# A nanobody against ferrous iron transport protein A

A tryptophan in a surface loop, neighboured by helices and strands, is the landmark of this site on ferrous iron transport protein A from Clostridia. The binder is a 117-residue nanobody. Nothing here is measured: every structure and outcome is computed.

Target: MPLSMVNAGQEVILKKINWGPKMKKRLQDMGLTPGVKLSVISSNTNGAFIINVRGSRLVLGGVVTQQILVDVA

Starting binder: QVQLVESGGGLVQPGGSLRLSCAASRSFSSFSGMGWYRQAPGKERESVASHDDDGNAYYADSVKGRFTISRDNAKNTVYLQMNSLKPEDTAVYYCTTVPRGSTTVSWGQGTQVTVSS

Numbering runs sequentially along each chain and follows no antibody scheme. Replacements are always in the binder, and each mutant is compared with its parent, the best design so far.

## V105T

Should I prioritize V105T?

Prediction: No; binding falls.

In CDR3, V105 rests against target V63, a natural hydrophobic pairing. Threonine is similarly shaped but more polar. The mutant cannot be placed reliably, so the cause is uncertain, and the starting design remains the parent.

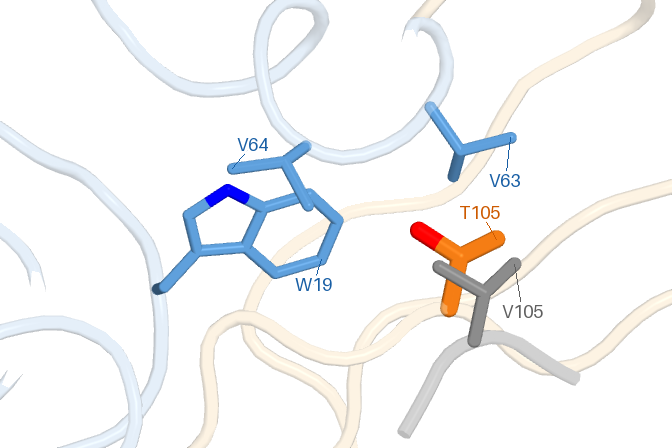
V105T on the parent's pose near target W19, V63 and V64, with the old side chain gray, the new orange and target residues blue. In every panel, a dashed line is a polar contact in that particular model; only those that persist from model to model count as bonds in the text.

## R100H

What consequence does R100H have for binding?

Prediction: Binding becomes much weaker.

R100 in CDR3 lies against target G20. Histidine is shorter and usually uncharged, but no dependable pose emerges to show whether either difference matters. The replacement is dropped.

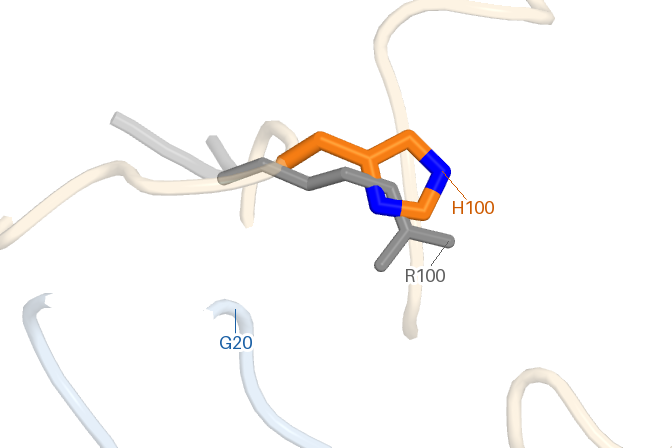
R100H on the parent's pose, beside target G20.

## D52Y/G101W/V105T

Could D52Y/G101W/V105T boost affinity?

Prediction: Yes, it likely does.

In CDR2, D52 only grazes the target, whereas Y52 meets target P2 and hydrogen-bonds to the Q66 backbone. In CDR3, W101 covers target G20, and T105 keeps the contact with V63. The pose shifts, and binder S32 loses target W19 and G20.

The aromatic rings plausibly fill unused space, though neither is tested alone. V105T, unfavorable by itself, is carried along as this mutant becomes the parent.

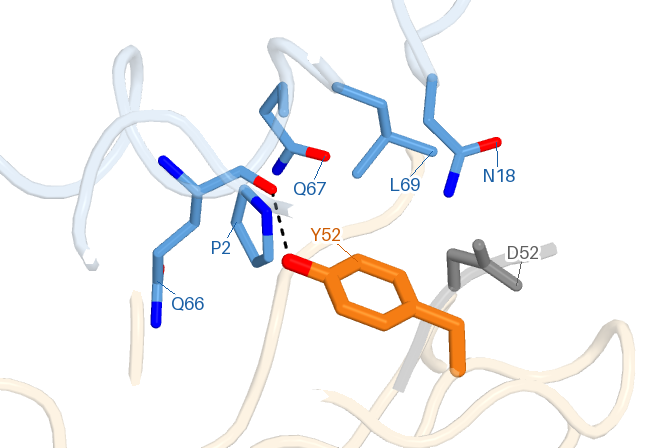
D52Y among target P2, N18, Q66, Q67 and L69.

## Y52K/Y58W/Y59P

Does Y52K/Y58W/Y59P hold the target more tightly?

Prediction: Seemingly not; its grip loosens greatly.

The mutant, which has no trustworthy pose, alters CDR2 throughout. Lysine removes the ring at 52, tryptophan enlarges the ring lying against target M1, P2 and M5, and proline constrains the adjoining backbone. Any could be responsible, and none is kept.

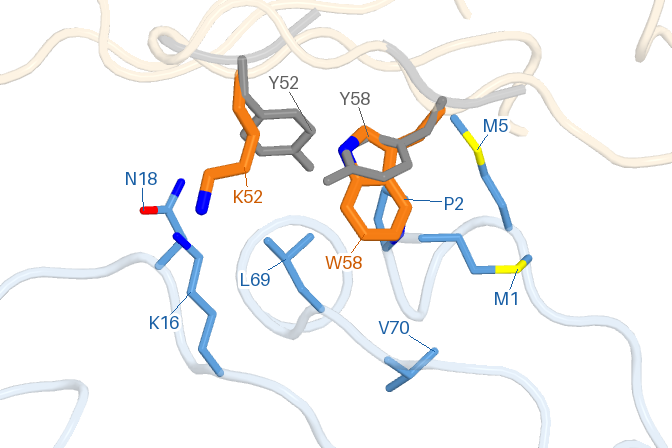
Y58W and Y52K on the parent's pose, near target P2, M5, N18 and L69.

## S50A/R100K/S102P

Should I prioritize S50A/R100K/S102P?

Prediction: No; binding falls steeply.

S50 in CDR2 and R100 and S102 in CDR3 make only glancing contacts in the parent, and the mutant's placement is unresolved. Proline might distort CDR3, but the contacts offer no explanation. The parent stays.

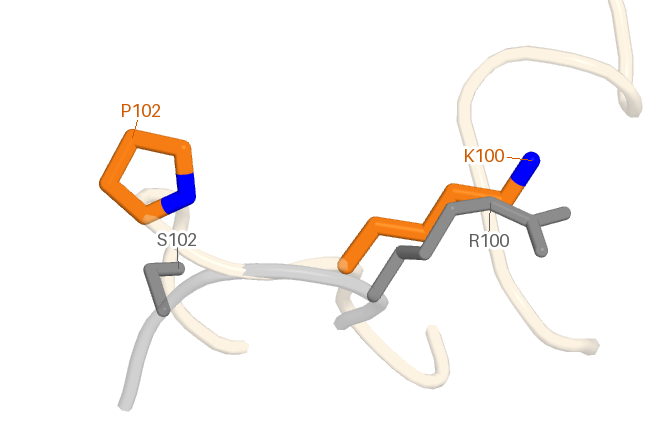
R100K and S102P on the parent's pose, with no target residue close enough to draw.

## R100F/T103I/T105Q

What consequence does R100F/T103I/T105Q have?

Prediction: Binding becomes much weaker.

In CDR3, F100 finds no lasting partner, and I103, like the threonine before it, merely brushes target W19 and V63. Q105 keeps target V63 and adds a hydrogen bond to Q66. These contacts do not account for the decline, and the set is discarded.

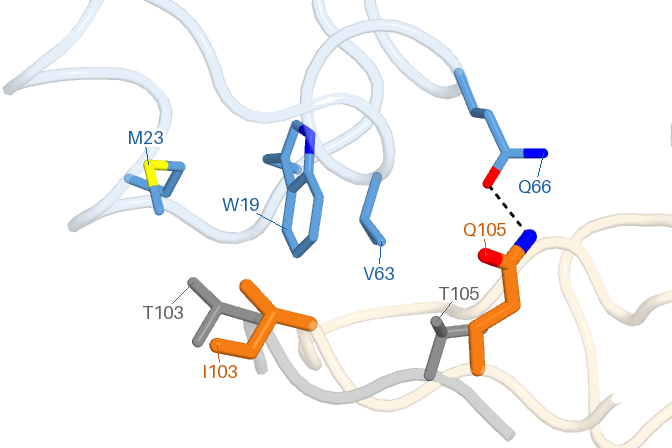
T103I and T105Q near target W19, M23, V63 and Q66.

## P99L

Could P99L boost affinity?

Prediction: Yes, likely by a large margin.

P99 in CDR3 touches target V63 and bonds through its backbone to Q67. L99 instead makes a backbone hydrogen bond to target W19. The pose shifts: binder S32 now bonds with target N18, and the backbone of framework W36 with target Q66, while binder Y58 leaves target M1 and M5.

Removing proline frees a backbone NH and relaxes the loop, which may matter more than leucine's side chain. This mutant becomes the parent.

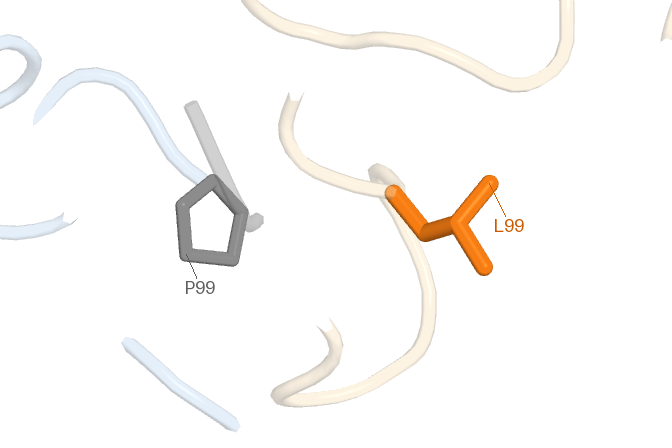
P99L with the old binder laid onto the new pose and no target residue close enough to draw.

## Y52N/V98A/S102D

Does Y52N/V98A/S102D hold on more tightly?

Prediction: Seemingly not; its grip is far looser.

The parent's Y52 spans target N18, Q66, Q67 and L69 and bonds to the backbones of Q66 and I68. In a shifted pose, N52 reaches only target N18 and W19. A98 gives up valine's contacts with target W19 and Q67, and D102 loses the backbone bond to W19. These losses probably add up, and the parent stands.

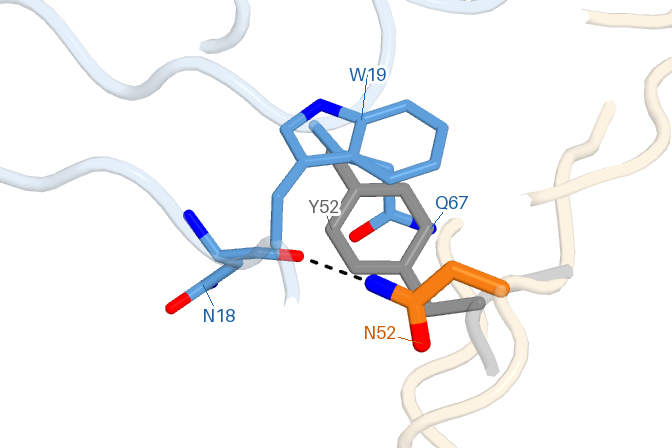
Y52N near target N18, W19 and Q67, with the old binder laid onto the new pose.

## Y52M/D53H/Y58M

Should I prioritize Y52M/D53H/Y58M?

Prediction: No; binding drops sharply.

Methionines replace the CDR2 rings that both touch target L69, and histidine removes the charge behind D53's salt bridge to target K16. Either loss could hurt, but the mutant has no reliable placement and is set aside.

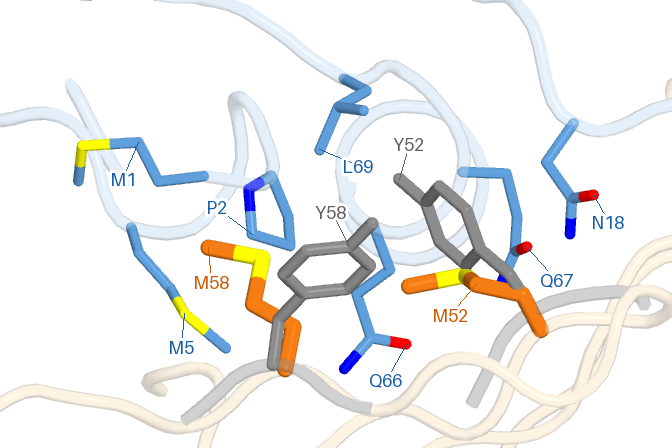
Y52M and Y58M on the parent's pose, near target P2, N18, Q66 and L69.

## G33H/T97G/L99Y

What consequence does G33H/T97G/L99Y have?

Prediction: Binding becomes far weaker.

Where G33 in CDR1 hardly reaches the target, H33 hydrogen-bonds to target Q66 and Q67. However, the pose shifts, CDR3's G97 and Y99 have no steady partners, and the bonds from binder S32 to target N18 disappear. New bonds apparently cannot offset the disrupted arrangement, so the parent is retained.

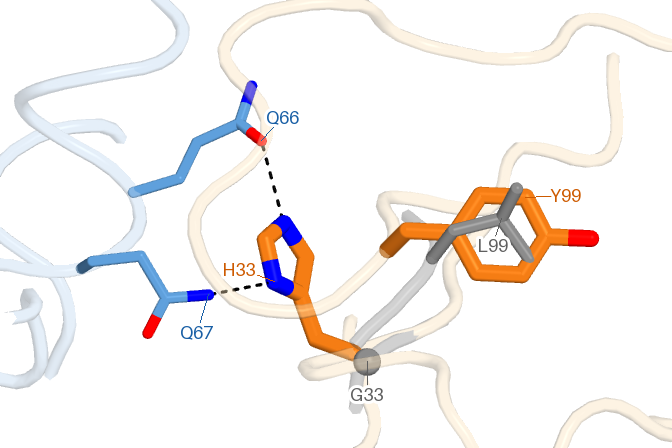
G33H and L99Y with target Q66 and Q67, the old binder laid onto the new pose.

## S50L/Y52Q/Y59L

Could S50L/Y52Q/Y59L boost affinity?

Prediction: No, it likely reduces it greatly.

In CDR2, L50 trades serine's hydrogen bond to the target Q66 backbone for contact with P2 and Q66. Q52 bonds to target Q66 and Q67 but lacks tyrosine's broad coverage, while position 59 remains peripheral. Hydrogen bonding may be a poor substitute for the ring. Nothing carries forward.

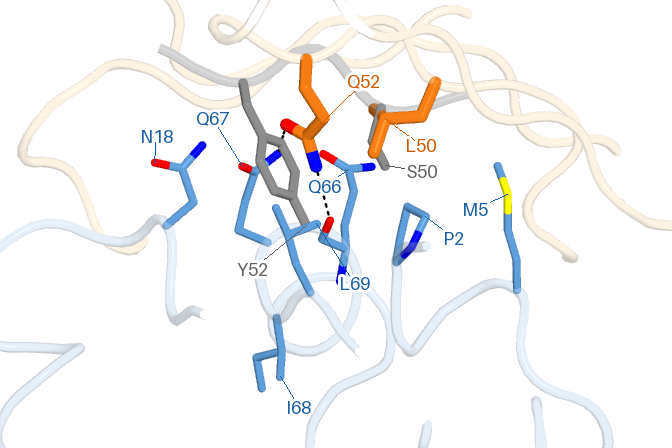
Y52Q and S50L near target P2, Q66, Q67 and L69.

## S102L

Does S102L hold on more tightly?

Prediction: Seemingly not; its grip weakens drastically.

S102 in CDR3 bonds to target W19 through its backbone, which leucine could also do. The larger side chain may crowd the site or reshape the loop, though no credible pose confirms this. Serine stays.

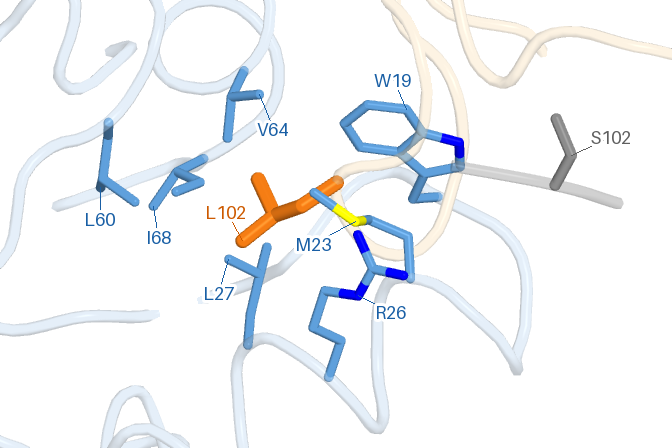
S102L on the parent's pose, near target W19, M23, R26 and V64.

## Y52P/D53R/V98N

Should I prioritize Y52P/D53R/V98N?

Prediction: No; binding falls a long way.

The binder docks differently, with P52 and N98 both at target M5, away from their former partners. R53 loses the salt bridge to target K16, as expected when a positive charge replaces a negative one. The old arrangement probably loses too many supports at once, and the parent remains.

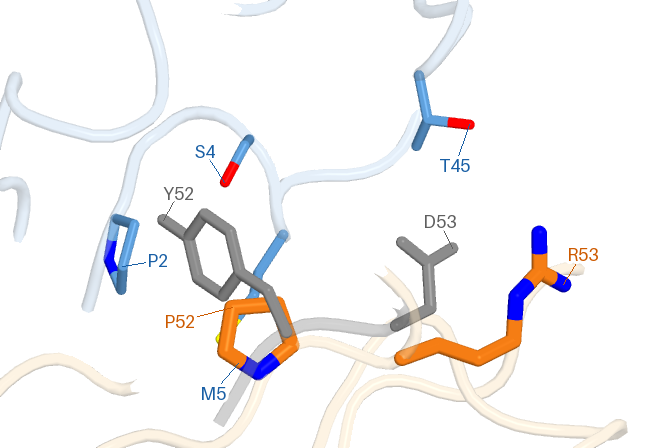
Y52P and D53R near target P2, S4, M5 and T45, with the old binder laid onto the new pose.

## Y58W/T97L/R100H

What consequence does Y58W/T97L/R100H have?

Prediction: Binding becomes much weaker.

In the parent, Y58 leans on target P2 and L69, T97 skims V63, and R100 pairs backbone to backbone with G20. The mutant's pose is indeterminate. R100H is unfavorable alone in the starting design and may contribute here. All are dropped.

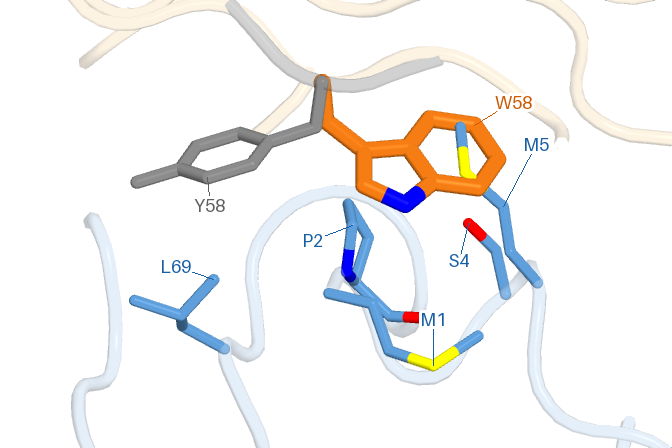
Y58W on the parent's pose, near target M1, P2, M5 and L69.

## T96M

Could T96M boost affinity?

Prediction: No, it likely cuts it severely.

At the base of CDR3, T96 touches target V63 and hydrogen-bonds to Q66, roles suited to its methyl and hydroxyl groups. Methionine is longer and has no hydroxyl. That plausibly explains the loss, although the mutant cannot be positioned with confidence. Threonine stays.

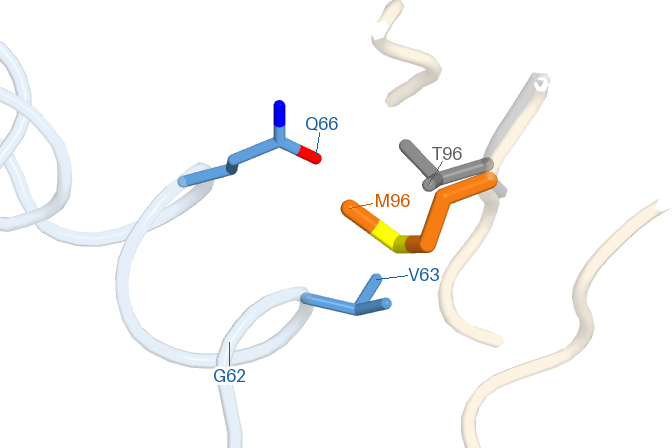
T96M on the parent's pose, beside target G62, V63 and Q66.

## Y59M/S102F/T104G

Does Y59M/S102F/T104G hold on more tightly?

Prediction: Seemingly not; its grip slackens greatly.

Y59 and T104 sit at the interface's fringe, while S102 bonds to target W19. No convincing pose emerges. S102F echoes the bulk of S102L, making it a suspect, but it is not isolated. The parent is unchanged.

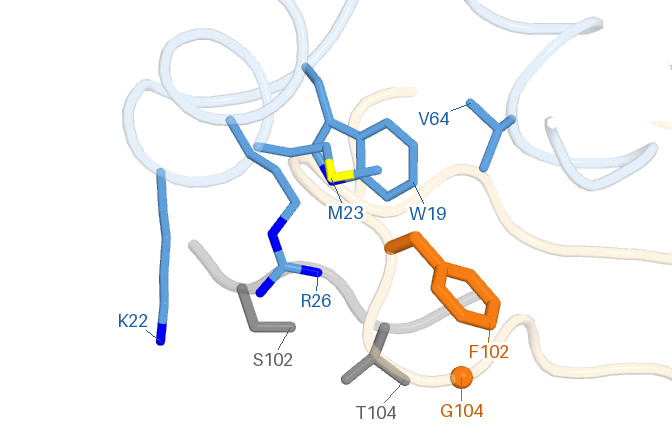
S102F and T104G on the parent's pose, near target W19, K22, M23 and R26.

## Y52D/D53S/R100K

Should I prioritize Y52D/D53S/R100K?

Prediction: No; binding drops steeply.

Restoring aspartate at 52 removes the ring, and S53 cannot form a salt bridge with target K16. K100 preserves arginine's charge. The CDR2 losses seem likelier causes, but the pose is too uncertain to tell. The set is discarded.

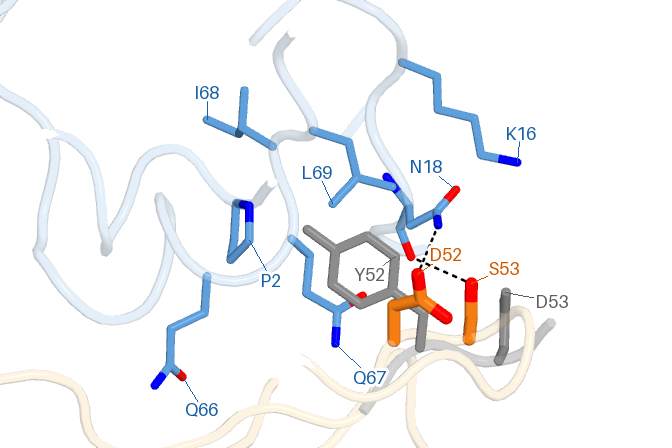
Y52D and D53S near target K16, N18, Q66 and L69.

## S32R/S50D/H51N

What consequence does S32R/S50D/H51N have?

Prediction: Binding becomes far weaker.

In the parent, S32 in CDR1 bonds to the backbone of target N18, and S50 in CDR2 to that of Q66; H51 is marginal. Larger, charged residues may fit these close approaches poorly, though no reliable pose shows it. The parent stays.

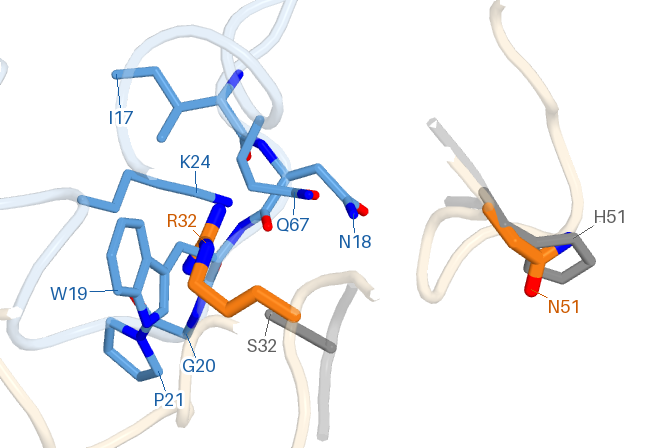
S32R and H51N on the parent's pose, near target N18, W19, G20 and Q67.

## G33N/Y52H/R100V

Could G33N/Y52H/R100V boost affinity?

Prediction: No, it likely lowers it greatly.

N33 gains a hydrogen bond to target Q67, and V100 preserves the backbone pairing with G20. H52 touches target P2 and L69 but lacks tyrosine's bonds to Q66 and I68, perhaps because its reach is shorter. Backbone bonds from binder S32 and W36 also vanish. The mutant is dropped.

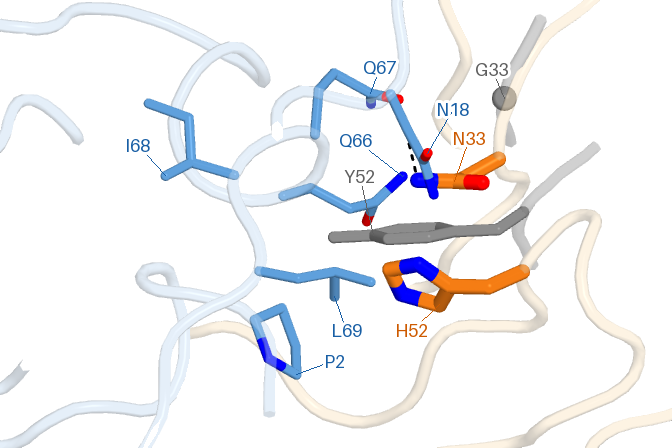
Y52H and G33N near target P2, N18, Q66, Q67 and L69.

## What this target wants

The best design is D52Y/P99L/G101W/V105T, predicted to bind far more strongly than the start, with a confidently modelled interface.

Final binder: QVQLVESGGGLVQPGGSLRLSCAASRSFSSFSGMGWYRQAPGKERESVASHYDDGNAYYADSVKGRFTISRDNAKNTVYLQMNSLKPEDTAVYYCTTVLRWSTTTSWGQGTQVTVSS

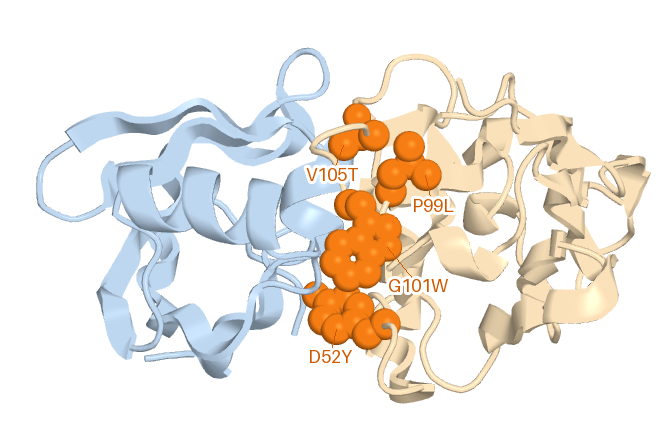
The final complex, with the target pale blue, the binder pale orange and side chains differing from the start as orange spheres.

Along target N18, W19 and G20, the predictions favor backbone hydrogen bonds from binder S32, D53, L99, R100 and S102. Leucine is preferred to proline at 99, and small serine to bulky leucine at 102. Nearby, binder V98 supplies hydrophobic contact with target W19, and W101 lies against P21.

Around target V63 and Q66, they favor compact hydroxyl-bearing residues at binder 47, 50 and 96, supported by framework aromatics Y37 and W107. In CDR2, they favor tyrosine at 52 for both coverage and hydrogen bonding, Y58 against target P2 and L69, and acidic D53 and D54 facing target K16. These CDR2 preferences rest on contacts and combined replacements.

The predictions argue against enlarging binder 96 or 102, histidine at 100, and giving up Y52 or the charge at 53. Above all, they discourage gaining an isolated hydrogen bond at the expense of the backbone network around target N18, W19 and Q66.